# Nanobody mutations at a hydroxyacylglutathione hydrolase surface

The target was a gammaproteobacterial hydroxyacylglutathione hydrolase, also called glyoxalase II. The site was a patch of strands and loops with a hydrophobic centre and a polar rim.

Target sequence: MYQLTTIPALETNYIWLLTNDKQQTVIVDPSTAKPVIDYLSRHSLKPVAILLTHHHDDHTAGVAELVKAYPEILVFGSATIQQKLQLPVHTVHESDKVQLENFDFQVIETPGHTLDHVVYYQAPYLFCGDTLFAGGCGRIFEGTHEQMFNSLKKLYQLPNQTLICCAHEYTLDNFKFALSVLPDDIDLLAQFEKIKELRKDNKITLPTTLELEKRTNLFLRWDDERIQQKLQITDSEQVFSKLRTMKDRF

Starting nanobody: QVQLQESGGGLVQAGGSLRLSCAASGSISLLYLMGWYRQAPGKEREFVATIYRSGSTNYADSVKGRFTISRDNAKNTVYLQMNSLKPEDTAVYYCAVKNPLNLRSVESVKYWGQGTQVTVSS

Backbone model:
Amino acid sequence: MYQLTTIPALETNYIWLLTNDKQQTVIVDPSTAKPVIDYLSRHSLKPVAILLTHHHDDHTAGVAELVKAYPEILVFGSATIQQKLQLPVHTVHESDKVQLENFDFQVIETPGHTLDHVVYYQAPYLFCGDTLFAGGCGRIFEGTHEQMFNSLKKLYQLPNQTLICCAHEYTLDNFKFALSVLPDDIDLLAQFEKIKELRKDNKITLPTTLELEKRTNLFLRWDDERIQQKLQITDSEQVFSKLRTMKDRF
Amino acid sequence: QVQLQESGGGLVQAGGSLRLSCAASGSISLLYLMGWYRQAPGKEREFVATIYRSGSTNYADSVKGRFTISRDNAKNTVYLQMNSLKPEDTAVYYCAVKNPLNLRSVESVKYWGQGTQVTVSS
Repeated sequence: MYQLTTIPALETNYIWLLTNDKQQTVIVDPSTAKPVIDYLSRHSLKPVAILLTHHHDDHTAGVAELVKAYPEILVFGSATIQQKLQLPVHTVHESDKVQLENFDFQVIETPGHTLDHVVYYQAPYLFCGDTLFAGGCGRIFEGTHEQMFNSLKKLYQLPNQTLICCAHEYTLDNFKFALSVLPDDIDLLAQFEKIKELRKDNKITLPTTLELEKRTNLFLRWDDERIQQKLQITDSEQVFSKLRTMKDRF
Repeated sequence: QVQLQESGGGLVQAGGSLRLSCAASGSISLLYLMGWYRQAPGKEREFVATIYRSGSTNYADSVKGRFTISRDNAKNTVYLQMNSLKPEDTAVYYCAVKNPLNLRSVESVKYWGQGTQVTVSS
């Protein structure tokens, strides 16, 4: 049995903690160290590893201080992260399994947002950084539209009950864009009302499920005939690419 | 970097016992997962056992119930107690420090020891 915990950081970031029944804890994308250290101490948790999805500062800036506080902690990430941090990093690649005591994550490479982007999957938990968001996907800074489309197709194949543990609270804004494209979509309207209520009270909208994202996330609905007709595009990758371009200008 | 020094190999009759030791040096973060592999003449190196820093263990099916891996974290030393030895256990035994990636794969081993010969006579 695992416990999933979120720690808000910076303006929009979430640091994810996954804790097993031995109080061993994995930390994902620590934007900063102090609230993590405070939480671990207050709850007597034993940090064993940090999982890093990509090299951007808001996902890595807490690592050095966490390693100093917990010298036995393991760090996993891309070769780009290893080079950037100048710390012992266990580099990960497509299809690797991170096999810690009572943790078993599958690594999936998801280039697009950055070239070095990876996600970590231990059913039902998907720590997907800036590749897939609730209602959206990451902006493409280093990769290509084709790379991000193919990366999202890999994640589409996971079980429908998969919990989407992404790194940013972008859900409300993502749904505003989605409704600008499909203003009468019943699934979008129903979910948007729930999201508005949560955000009114400053509550987290995550995790979401892959099942819900397949119904509401336009960046996973590239085969939807209504979207295809509205965009006058039938090729799935071109639908994705057009939606990404539209959102970047929104 | 890590250096590994094995000891305890030798010649033993079938049914007998040996205890292997492996002293490790290096950064404590690199010694999270350690283990033993073996290589019989003309065969590929194969997994025997691993042990996490916490003491949790994994074994190959061929040695389960006969071999026991243990560690002393204060001494950075890993042990392999081998009981009920069979002639097919004859091999060079290698201490290993592993990346906690793809645990049974030989490619996941970051550092190897020099090896110690174990010979089980019939």

Numbering runs sequentially along each chain and follows no antibody scheme. All structures and binding changes were predicted by computer, and none was measured at the bench. Each variant was made from, and compared with, the template, meaning the best design up to that point.

## CDR3 and the target segment around Gln99

In the starting model, CDR3 ran along target Asp96 to Leu100, while CDR2 and CDR1 reached the target's Glu101, Glu72 and Leu74.

The first variant combined Ser54 to Phe, Pro100 to Ile and Leu103 to Met, and predicted affinity fell far below the template's. No reliable complex emerged. Binder Ser54 had hydrogen-bonded to target Glu101, which a phenyl ring cannot do, and binder Pro100 and Leu103 had both bonded through their backbones to target Gln99. The loss could not be assigned to one mutation.

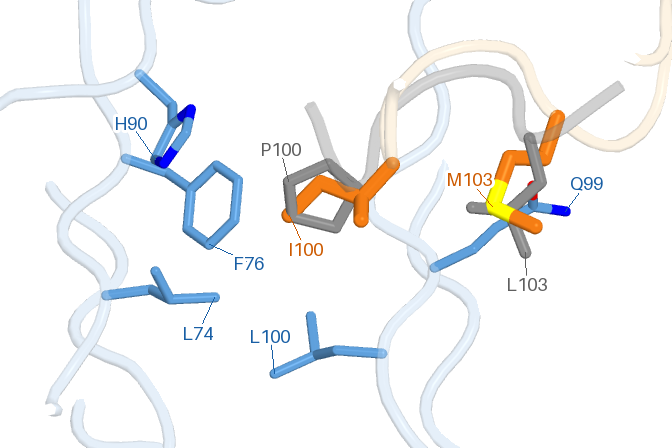
Pro100 to Ile and Leu103 to Met near target Phe76, Gln99 and Leu100, with old side chains gray, new ones orange and target residues blue. Throughout, dashed lines are the polar contacts of just the one model drawn; some don't hold up in repeat predictions, and the text doesn't count them.

Per the model, Leu103 to Ile alone greatly enhanced recognition, and this variant became the template. Like leucine, isoleucine lay against target Gln99 and bonded to it through the backbone, so the contacts did not explain the gain. Its β-branched side chain may favor an extended backbone here.

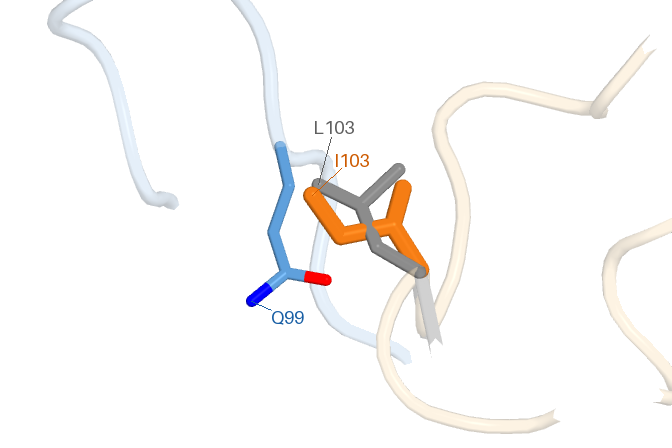
Leu103 to Ile beside target Gln99.

With Tyr32 to Pro, Tyr52 to Asp and Leu101 to Tyr, computed binding deteriorated sharply. The variant could not be placed with confidence. The original residues had covered much of the target's hydrophobic centre, including Leu74, Phe76, Val98 and Leu100. An aspartate near target Glu101 might also be repelled, though no mutation was isolated.

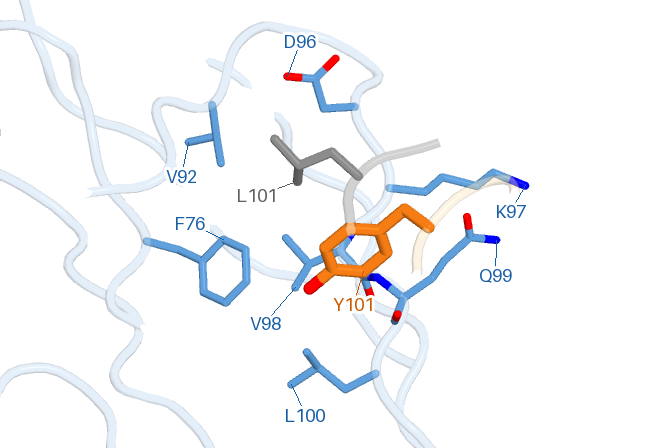
Leu101 to Tyr, overlaid on the template's pose, with target Phe76, Val92 and Val98.

Tyr52 to Leu, Pro100 to Thr and Ile103 to Pro together brought a steep decline in predicted affinity. The nanobody shifted: its Leu52 met target Gln99 in place of Leu100 and Glu101, its Thr100 only grazed target Thr91, and its Pro103 made no lasting contact. The backbone bonds from CDR3 positions 100 and 103 to target Gln99 were gone, and proline has no amide hydrogen to donate.

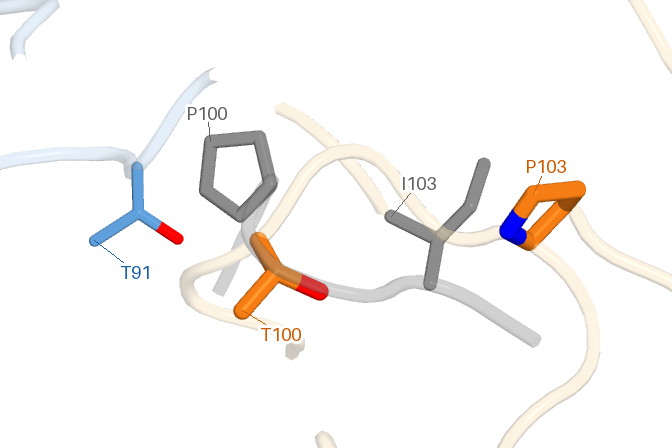
Pro100 to Thr and Ile103 to Pro near target Thr91, with the old binder overlaid on the new pose.

## CDR1 and target Glu72

Leu30 to Ser enhanced recognition in the model and was carried forward. Leucine had only brushed target His90, whereas the serine's backbone hydrogen-bonded to target Glu72. Its neighbours rearranged too: binder Leu31 gained target Val48 and Leu74, binder Tyr32 exchanged target Leu100 and Glu101 for a bond to His90, and binder Ile28 left target Glu72. Removing a little-used hydrophobic side chain probably let the loop settle differently.

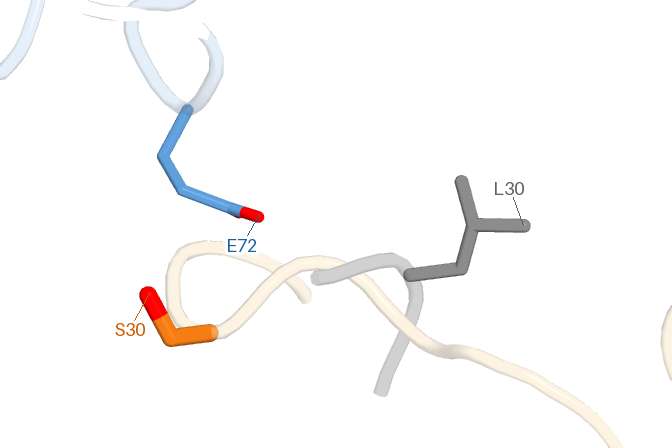
Leu30 to Ser beside target Glu72, with the old binder overlaid on the new pose.

After Leu31 to Val, predicted binding was much weaker than the template's. Leucine had spanned target Val48, Leu74 and Leu100, but the shorter valine reached only Leu74. Binder Ser30 gained a bond to target Glu72, while binder Tyr32 lost its bond to target His90. Position 31 appeared to need more reach than valine offers.

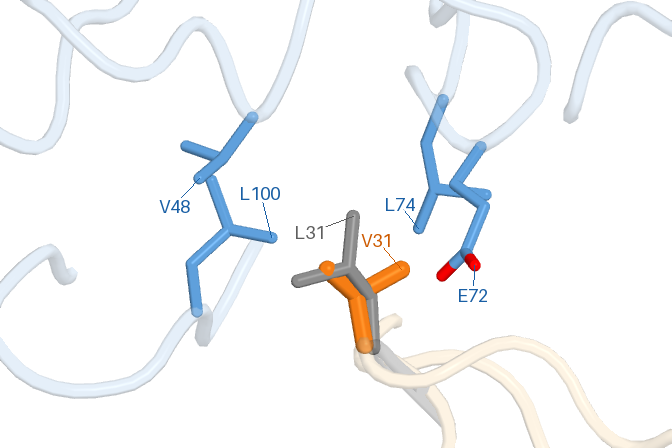
Leu31 to Val with target Val48, Glu72, Leu74 and Leu100.

Ser29 to Asn, Leu31 to Asn and Ser54 to Arg jointly improved predicted affinity, and all were adopted into the template. Both asparagines hydrogen-bonded to the backbone of target Glu72, which binder Ser29 had scarcely reached, and binder Asn31 still touched target Val48 and Leu74. Binder Arg54 lay against target Gln24 and Glu101, with a backbone bond to Glu101 replacing the serine's hydrogen bond. This variant alone could not apportion the credit.

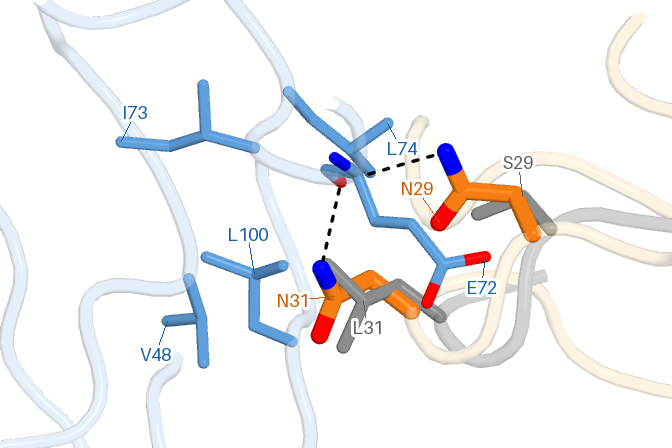
Leu31 to Asn and Ser29 to Asn with target Val48, Glu72 and Leu74.

## The hydrophobic centre and its rim

The model suggested that Leu101 to Phe impaired recognition. Leucine had rested among target Val92, Asp96 and Val98, and the ring gave up Val98 while reaching Phe76. The bond to target His90 also passed from binder Tyr32 to Asn99. A flat, bulky ring may fit this spot less well than a branched aliphatic chain.

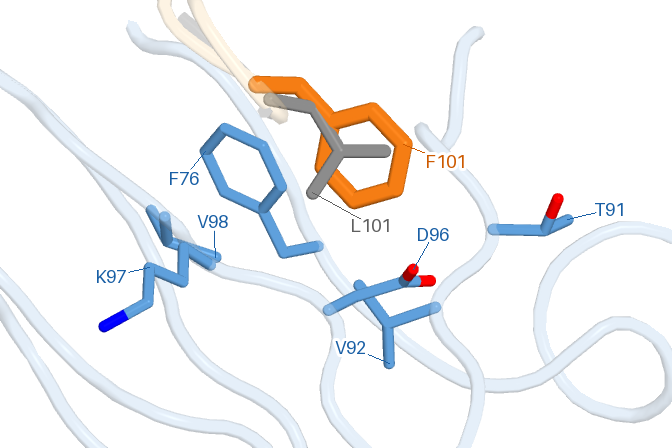
Leu101 to Phe with target Phe76, Val92, Asp96 and Val98.

Pro100 to Val weakened computed binding severely, leaving no dependable arrangement of the complex. Proline had nestled against target Leu74, Phe76 and Leu100 while pairing backbone to backbone with Gln99. Valine is also small and nonpolar, so the proline ring's shape and its restraint on CDR3 probably mattered. The earlier variants carrying isoleucine or threonine here were consistent with that reading.

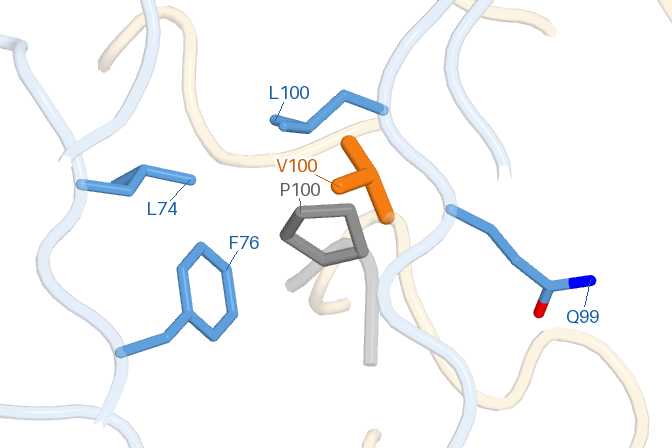
Pro100 to Val, overlaid on the template's pose, with target Leu74, Phe76, Gln99 and Leu100.

For Asn29 to Ser, Asn31 to Arg and Arg54 to Ser, the prediction was a large drop in affinity. The nanobody moved, its residues 29 to 31 lost their bonds to target Glu72, and its Ser54 no longer engaged target Glu101. Binder Arg31 lay instead by target Pro88 and His90, and binder Arg53 formed a salt bridge with target Glu72. Both serines had been tolerated earlier, which made Arg31 the likeliest cause, though it was not tested alone.

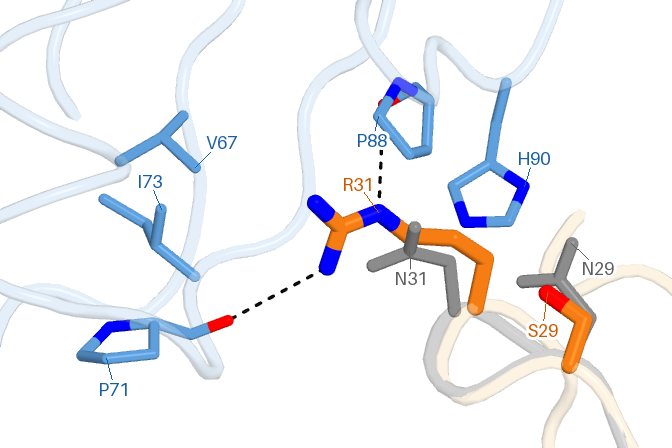
Asn31 to Arg and Asn29 to Ser near target Pro88 and His90, with the old binder overlaid on the new pose.

Asn31 to Leu, a single reversion, impaired modelled recognition. Leucine kept the contacts with target Val48 and Leu74 but could not hydrogen-bond to the backbone of Glu72. Asparagine therefore seemed to suit this rim position by combining leucine-like reach with a polar tip.

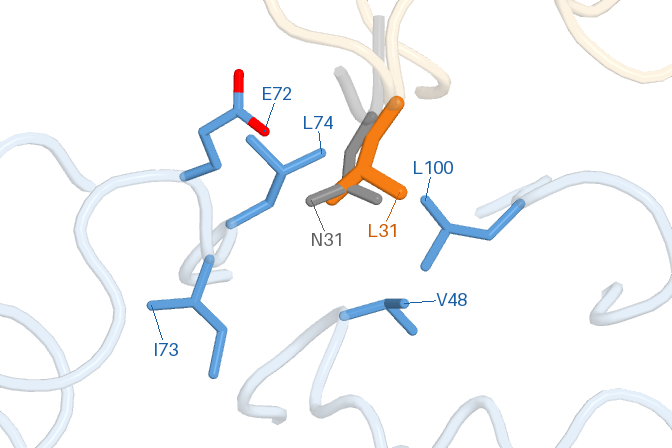
Asn31 to Leu with target Val48, Glu72 and Leu74.

With Tyr32 to Leu, predicted binding held about steady, and the template kept its tyrosine. Leucine preserved the contact with target Leu74 and gave up the hydrogen bond to His90, which suggests that this bond contributed little.

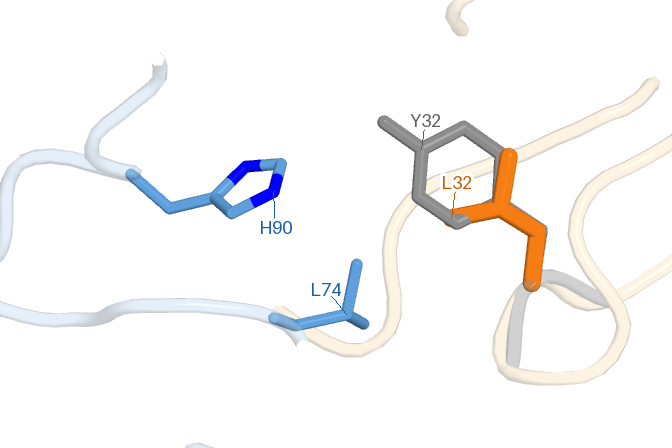
Tyr32 to Leu with target Leu74 and His90.

## CDR2 and the target segment from Asp96 to Glu101

Tyr52 to Phe, Ser56 to Asp and Asn102 to Gln together lowered predicted affinity drastically. No trustworthy binding geometry was found. Phenylalanine lacks the hydroxyl that could bond to the backbone of target Gln99, and aspartate put a negative charge where serine had bonded to target Glu101. Glutamine lengthened a side chain that had bonded to target Asp96 and the Lys97 backbone. Any of these might have been responsible.

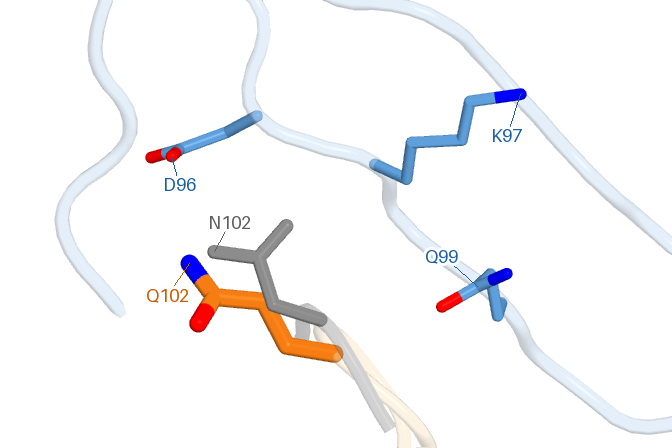
Asn102 to Gln, overlaid on the template's pose, with target Asp96, Lys97 and Gln99.

According to the model, Arg54 to Lys left recognition essentially intact, and arginine was retained. Lysine lost the contact with target Gln24 but still lay along Glu101 and bonded to it through the backbone. Either long, positive side chain appeared compatible with this acidic neighbour.

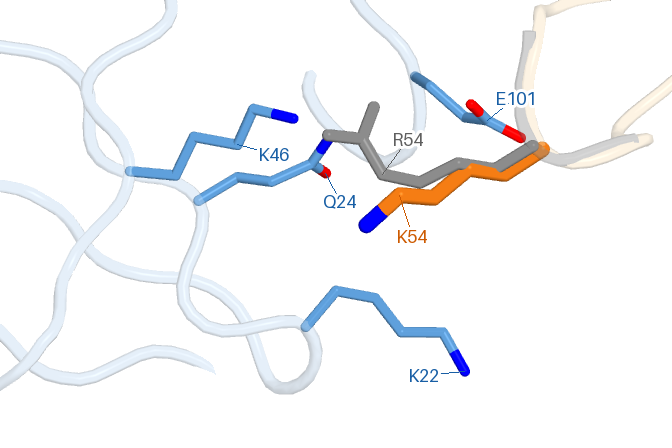
Arg54 to Lys with target Gln24 and Glu101.

Following Gly55 to Arg, computed binding fell markedly, and the nanobody's placement became uncertain. Glycine had made only glancing contact with target Glu101, so lost contacts did not account for the result. The CDR2 turn may need glycine's backbone freedom or lack room for a large side chain.

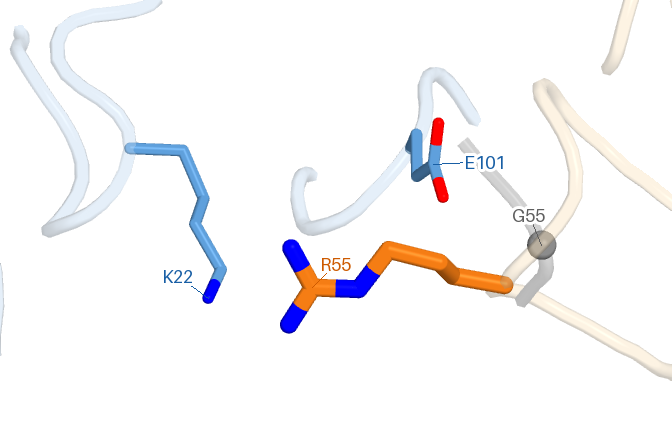
Gly55 to Arg, overlaid on the template's pose, with target Lys22 and Glu101.

Tyr52 to Gln produced a major decline in predicted affinity. Tyrosine had stretched across target Gln99, Leu100 and Glu101 and bonded to the Gln99 backbone. Glutamine engaged only Glu101, and binder Ser56 lost its bonds to that residue. The broad ring probably both covered this segment and helped position CDR2.

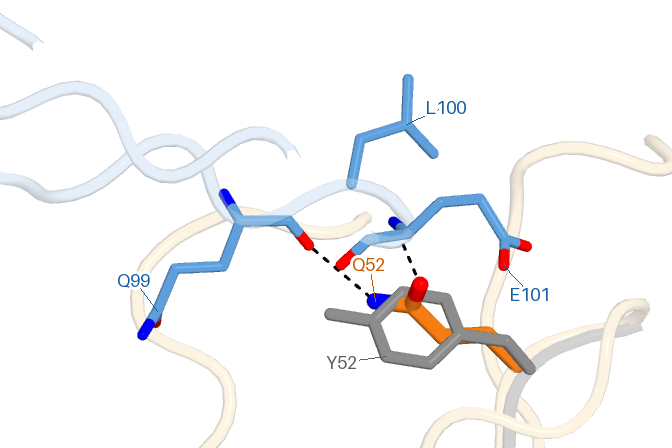
Tyr52 to Gln with target Gln99, Leu100 and Glu101.

## The assembled interface

The best design carried Ser29 to Asn, Leu30 to Ser, Leu31 to Asn, Ser54 to Arg and Leu103 to Ile. Its interface was modelled with confidence, and it was predicted to bind far better than the starting nanobody.

Final sequence: QVQLQESGGGLVQAGGSLRLSCAASGSINSNYLMGWYRQAPGKEREFVATIYRRGSTNYADSVKGRFTISRDNAKNTVYLQMNSLKPEDTAVYYCAVKNPLNIRSVESVKYWGQGTQVTVSS

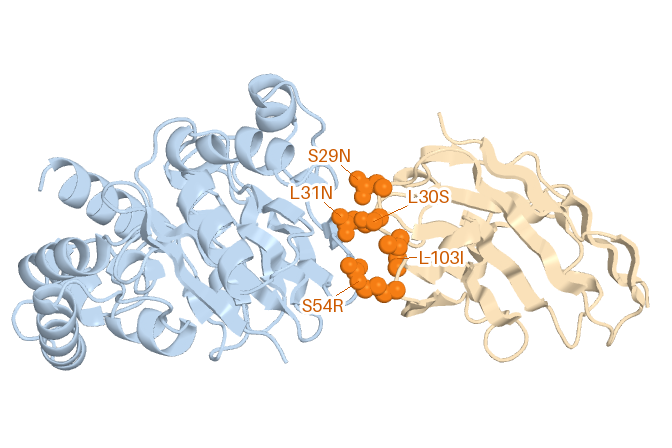
The final complex, with the target pale blue, the binder pale orange and side chains that differ from the start as orange spheres.

The predictions favored a CDR3 that paired with the backbone of target Lys97 and Gln99. It used Pro100 against the hydrophobic centre, leucine over phenylalanine at 101 and isoleucine over leucine at 103. Binder Asn102 bonded to target Asp96, although its role was never isolated.

In CDR1, they favored small polar residues at 29 to 31 around target Glu72, with Asn31 also reaching target Val48 and Leu74. Tyrosine or leucine at 32 could cover target Leu74. In CDR2, the preferred arrangement around target Glu101 was Tyr52, arginine or lysine at 54, Gly55 and Ser56.

The mutations most clearly disfavored were those replacing Pro100 or Tyr52, shortening position 31 to valine, or putting a bulky arginine in place of Gly55. Acidic residues facing target Glu101 also looked risky, though they were seen only in combination with other mutations.